# Fitting a minibinder to a DUF1857 protein

The binder covers a mixed surface of helices, strands and loops, where aromatic side chains and methionines lie among polar and charged groups. This surface belongs to a DUF1857-domain-containing protein from Eurotiomycetidae.

Target sequence: MSTFNIAWIEAVNGANSHPRLSIDDLWQGCVLLARSPQLFTSAISACDIPPIASDRFTRTLHFHQGAVDKMEQEVTLVDRHKFECTTIGTGNRVTTMIFHGVSETPEDLYLSLEYSIPYGKVSLEGEEGEKFREMYRLKAKENLVTGLATMRDLKSQGKLA

Starting 70-residue minibinder: MKISLDFFEIVMDLIWALAEKFNHDVTIHVVDDDDDGYFEIEVERNDGMSEEDYEEFVEKFDEIVESFAN

Folding the sequences together gives this model.
């Protein structure tokens, strides 16, 4: 069985990235993304989660109009380290991880996103496989860039605590 | 039918889930075109798939695509 893996990484606090995000800010942003993904993308209309805070839970994503089936995902949070979603039924996995940079300053932070898709019919060879790889890589970059921008906006509004 | 790249991850997850229900008896193609920021998906029936199963797949596939194409 072939596994399709694609990852991207972004600096959290690049030169033009304001306000700056501490590791606690960044992690709260990841928690919000895990528990309230509709804040980060218009594709999701609602997200149902258990009423009690947990670092492992099932979330249900709802989309526009209800014409499309809902999607259930198992979520794992590892405090200030990673947020992982696995789609129930397919095993498709998205992993977001926090890294420290070599300067060891508190704001030298990176956020990565990896897709892991255990799909046996996706060819990794030839033009078709390269097209899928490019599309997922682009989406990983977009999710990181827009996700970080959303977290900065929430911080500016005093909503990231 | 063209779909914004904003929805790529979600649409592909739904389509992979649909293909799994039909034992991957279809082949899914992502079509690039010259319009930046959009993509299109085409479906090809594999030899082992009955016409009845393919019609059911296409109906559900079209529901997914139409939900995100507007």

All structures and binding effects here are computed and would need experiments to confirm them. Each candidate carries mutations to the parent, the best binder so far.

## 1. H24D and F68Y

Loop residue H24 hydrogen-bonds to target Y119, and F68 in helix 2 rests against target F63 and V68. Does H24D with F68Y bind better or worse?

Prediction: Neither, it is about the same. D24 forms a salt bridge with target K121 and Y68 bonds to the backbone of target Q65, but losses elsewhere may offset these gains. The parent stays.

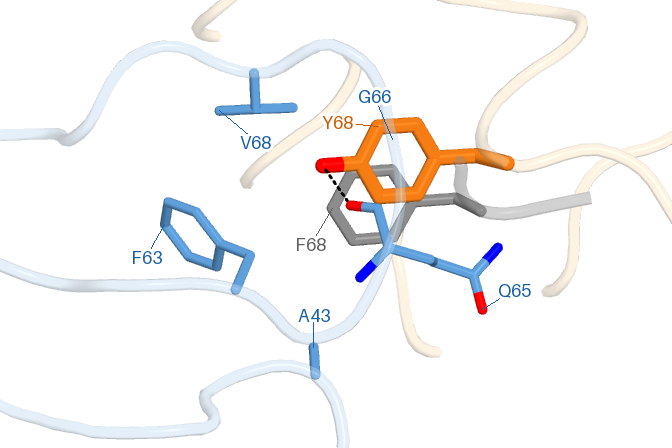
F68Y near target F63, Q65 and G66, with the old side chain gray, the new one orange and target residues blue. Here and below, any dashes link polar atoms that lie close in one sampled model; only those that persist from model to model count as bonds in the text.

## 2. V30Q

V30 in strand 1 lies against target F132 and M135. Is V30Q a good or bad idea?

Prediction: A good idea; modelled affinity rises, and this becomes the parent. Q30 keeps both partners, so the gain may be indirect: binder I41 now meets target F132, and binder S67 reaches target G66 and A67.

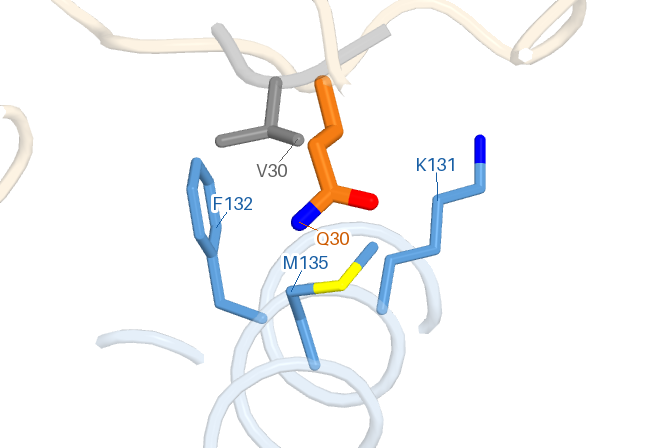
V30Q beside target K131, F132 and M135.

## 3. I41F

I41 in strand 2 touches target F132. Would I41F hurt the binder's grip?

Prediction: Yes, binding is expected to weaken, so I41 stays. F41 still touches target F132, but binder Q30 no longer does, suggesting that the larger ring crowds its neighbor.

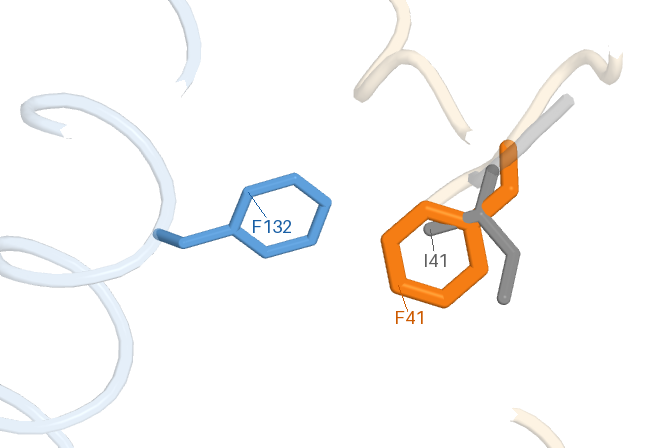
I41F beside target F132.

## 4. D6L and I28V

Loop residue D6 grazes target A43 and K139, while I28 in strand 1 brushes target F132. Is D6L with I28V better or worse than the parent?

Prediction: Far worse; computed binding drops sharply, and the pair is discarded. No reliable bound arrangement emerges, and such light original contacts do not reveal which mutation is responsible.

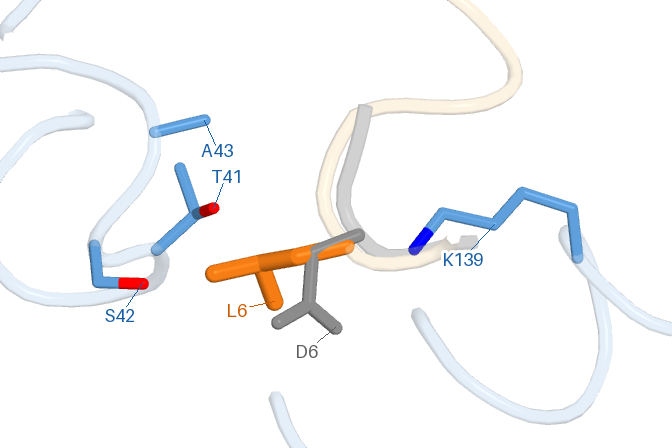
D6L overlaid on the parent's pose, near target S42, A43 and K139.

## 5. E20N and H24Y

E20 in helix 1 skims target M1, G89 and T90, and H24 now bonds to the backbone of target G120. Is E20N with H24Y a good or bad move?

Prediction: Neither, really; modelled binding holds steady, and the parent stays. N20 makes no lasting contact. Y24 bonds to the backbone of target Y119, probably an even trade.

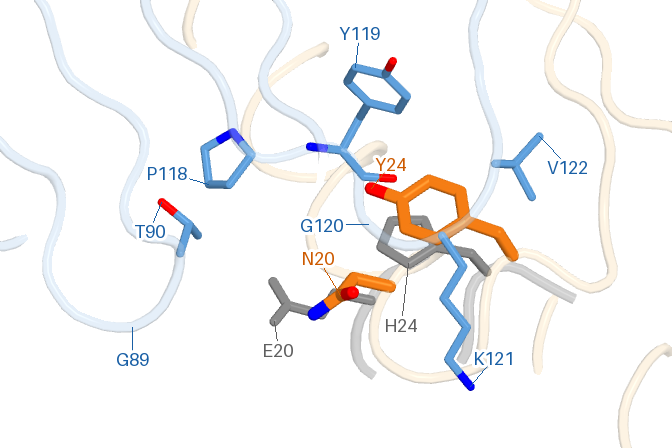
H24Y and E20N with target T90, Y119, G120 and V122.

## 6. E9W

E9 in helix 1 hydrogen-bonds to target Y115 and N143 and lies against target K139. Would E9W loosen the grip?

Prediction: Yes, predicted binding weakens, so E9 stays. W9 settles against target L61 and M71, but nonpolar contact apparently cannot replace the carboxylate's hydrogen bonds.

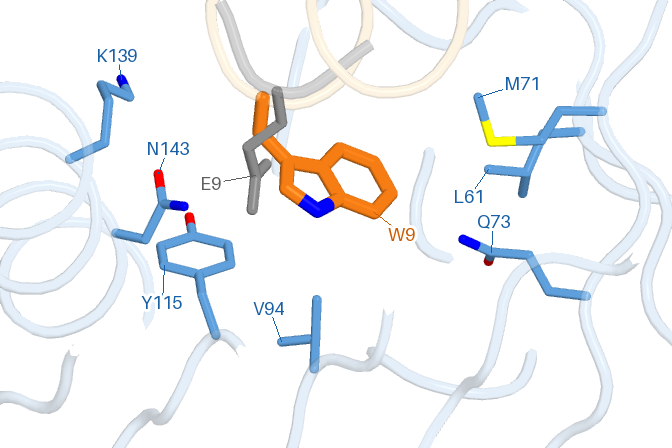
E9W among target L61, M71, Y115 and N143.

## 7. L5F

Loop residue L5 touches target M135, and its backbone bonds to target K139. Does L5F bind better or worse?

Prediction: Better; computed binding improves, and F5 is carried forward. The ring keeps those contacts and spreads across target L138, K139 and E142. Even charged side chains have nonpolar stems, which probably suit a broad aromatic face.

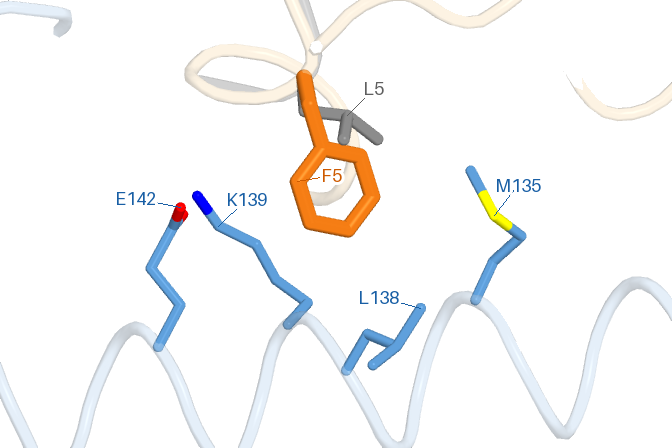
L5F beside target M135, L138, K139 and E142.

## 8. F68D

F68 now leans on target Q65. Is F68D a good or bad idea?

Prediction: A bad idea; modelled binding drops steeply, and the parent stays. D68 has no lasting target contact, probably because the short, charged side chain cannot cover the loop as a ring does.

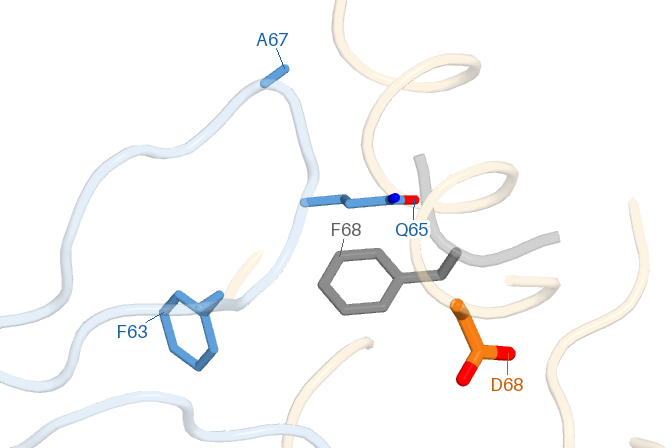
F68D near target F63, Q65 and A67.

## 9. L14R and F68Y

L14 in helix 1 touches target M71, and F68 touches target Q65. Would L14R with F68Y hurt binding?

Prediction: No, it is expected to improve it, and both mutations join the parent. R14 forms a salt bridge with target D69 and bonds to the backbone of target K70. Y68 covers target Q65 and G66 and hydrogen-bonds to that same D69. Engaging this acid likely helps, though neither mutation is tested alone.

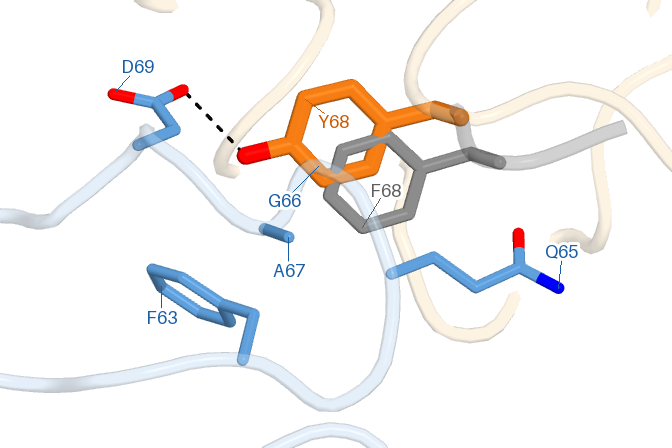
F68Y beside target Q65, G66 and D69.

## 10. W16F

W16 in helix 1 sits against target L124 and F132 and hydrogen-bonds to target Y136. Is W16F better or worse?

Prediction: Neither; computed binding is about the same, so W16 stays. F16 loses the hydrogen bond but adds packing against target Y119 and Y136, which may compensate.

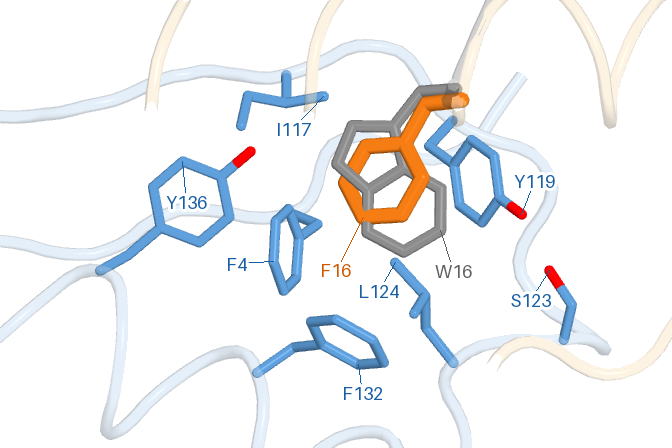
W16F among target Y119, L124, F132 and Y136.

## 11. D13F

D13 in helix 1 touches target M71 and hydrogen-bonds to target T90 and N92. Is D13F good or bad for binding?

Prediction: Bad; predicted affinity falls sharply, and D13 stays. The ring contacts target M71, T87 and T90 but cannot make aspartate's hydrogen bonds, a likely cause of the loss.

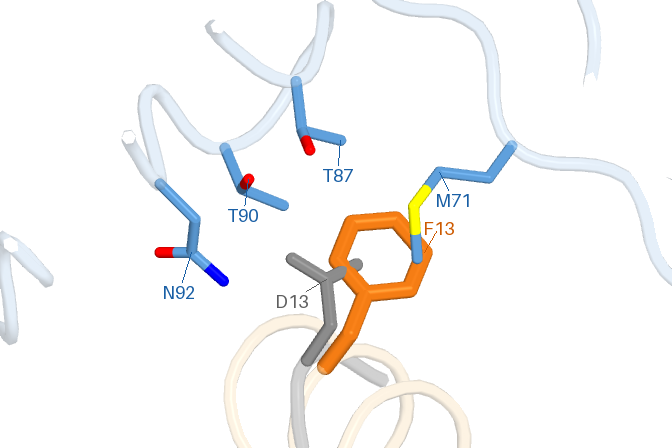
D13F beside target M71, T87, T90 and N92.

## 12. E9R

E9 still bonds to target Y115 and N143, beside target K139. Would E9R weaken the grip?

Prediction: Yes, modelled binding weakens greatly, and the parent stays. The candidate cannot be placed reliably on the target. Arginine presumably forfeits glutamate's hydrogen bonds while bringing positive charge near a lysine.

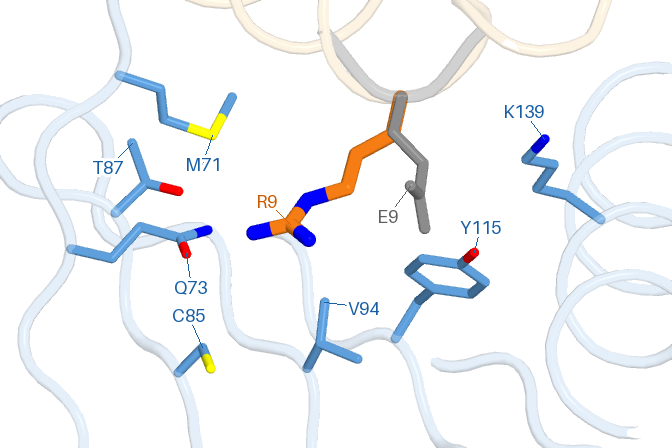
E9R overlaid on the parent's pose, near target M71, Y115 and K139.

## 13. H24L

H24 rests on target G120 and bonds to its backbone. Does H24L bind better or worse?

Prediction: Worse; computed binding drops, so H24 stays. Leucine finds no stable partner. Histidine, aspartate and tyrosine each make a polar link to this target loop, which seems to be what matters.

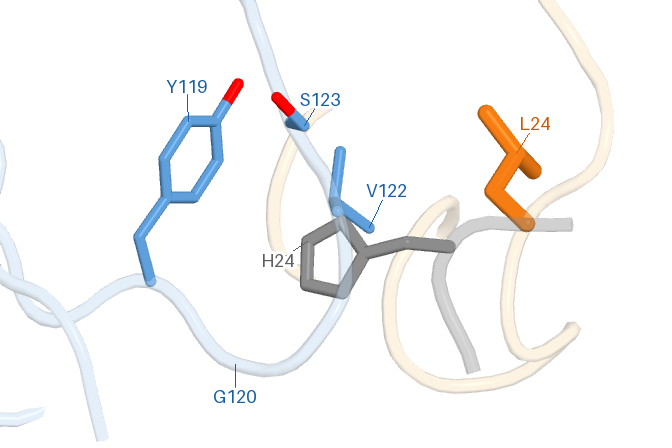
H24L near target Y119, G120 and V122.

## 14. I10T and Q30I

I10 in helix 1 contacts target F63 and M71, while Q30 contacts target F132 and M135. Is I10T with Q30I a good or bad idea?

Prediction: A bad idea; modelled affinity falls, and neither is kept. T10 loses target M71, while I30 adds target K131, and binder I41 leaves target F132. Poorer packing may be the cause, but either mutation could be responsible.

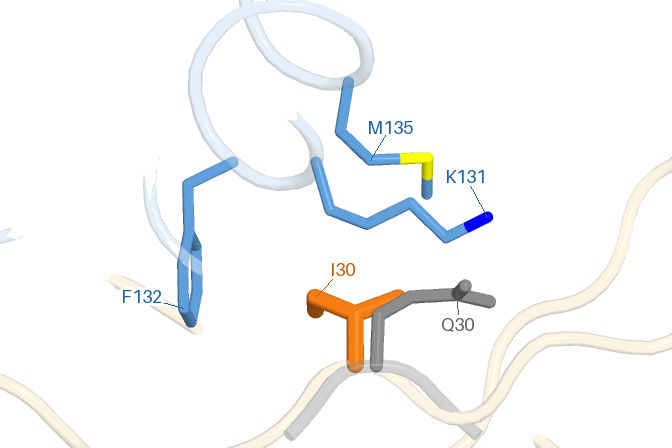
Q30I beside target K131, F132 and M135.

## 15. F8L

F8 in helix 1 nestles against target M135, Y136 and K139. Would F8L hurt the grip?

Prediction: Yes, binding is expected to weaken, so F8 stays. Leucine keeps the same partners, but hydrogen bonds from binder F5 to target K139 and binder W16 to target Y136 disappear. The ring may hold these neighbors in position.

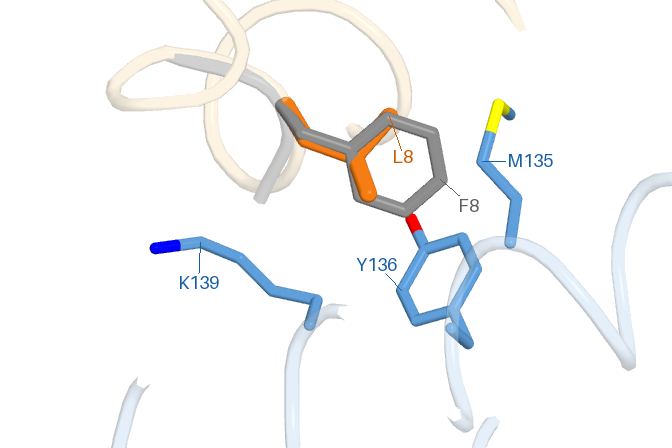
F8L beside target M135, Y136 and K139.

## 16. D13A and A69R

D13 bonds to target T90 and N92, while loop residue A69 only brushes target Q65. Is D13A with A69R better or worse?

Prediction: Much worse; computed binding falls steeply, and the parent stays. A13 hardly reaches the target, and R69 remains peripheral. The lost hydrogen bonds are a plausible cause, although the mutations are not separated.

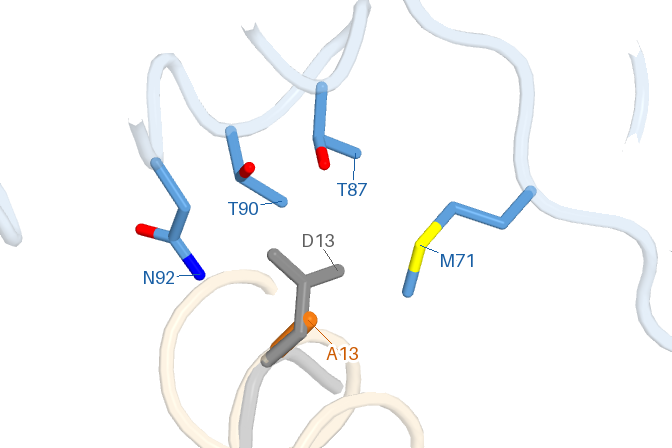
D13A near target M71, T90 and N92.

## 17. D13Y

D13 lies against target M71 while bonding to target T90 and N92. Is D13Y a good or bad move?

Prediction: A bad move; modelled binding drops sharply, and D13 stays. Y13 touches target M71, T87 and T90, but its hydroxyl restores neither bond. The site appears to need a compact hydrogen-bond acceptor.

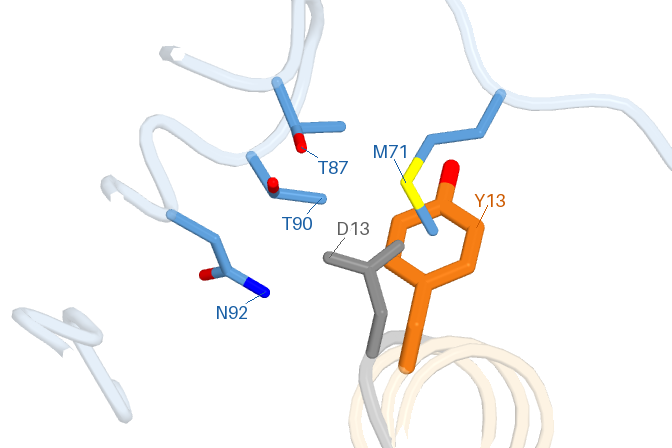
D13Y beside target M71, T87, T90 and N92.

## 18. K21R and S67V

K21 in helix 1 has no lasting target contact, and S67 in helix 2 bonds backbone to backbone with target G66. Would K21R with S67V hurt binding?

Prediction: No, predicted binding holds steady, and the parent stays. R21 remains unengaged, and V67 only grazes target Q65 and G66. Binder Y68 also loses some packing, so the contacts do not explain this tolerance.

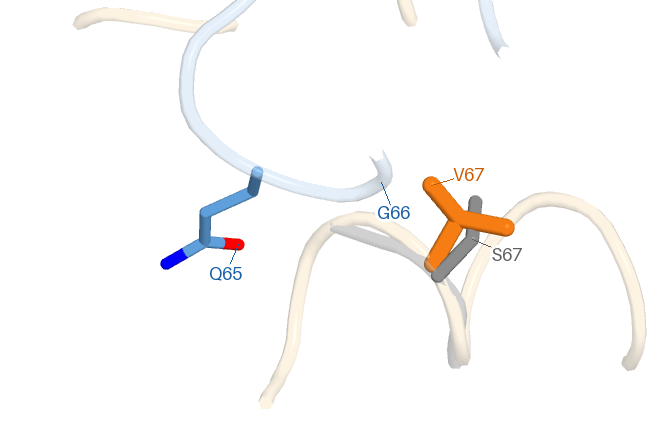
S67V near target Q65 and G66.

## What does this target want from a binder?

The best design is candidate 9, which carries L5F, L14R, V30Q and F68Y. It has a confidently modelled interface and is predicted to bind far better than the start.

Final sequence: MKISFDFFEIVMDRIWALAEKFNHDVTIHQVDDDDDGYFEIEVERNDGMSEEDYEEFVEKFDEIVESYAN

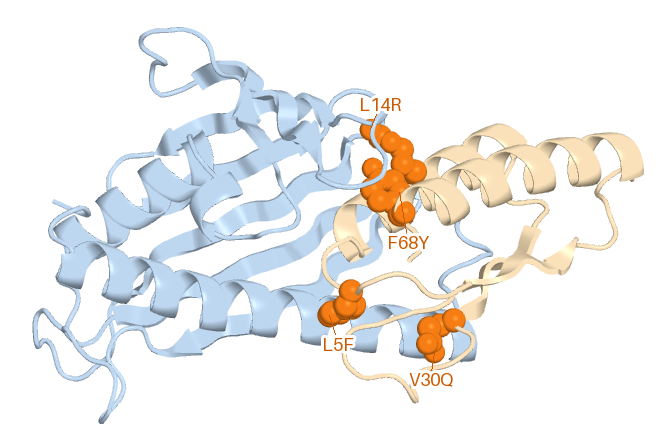
The final complex, with the target pale blue, the binder pale orange and side chains that differ from the start as orange spheres.

The predictions favor a first helix anchored by acids: E9 for target Y115 and N143, and D13 for target T90 and N92. They also favor phenylalanines at binder positions 5 and 8, against the target helix bearing M135 and K139. Position 16 accepts tryptophan or phenylalanine.

Around this core, they favor Q30 and I41 beside target F132, a side chain capable of polar bonding at 24, and a ring at 68, with R14 and Y68 together engaging target D69.

They argue against replacing either anchoring acid, enlarging I41, shrinking F8, or placing leucine at 24 or aspartate at 68. D6, I10 and I28 are also safest left alone, although the evidence there comes only from paired mutations.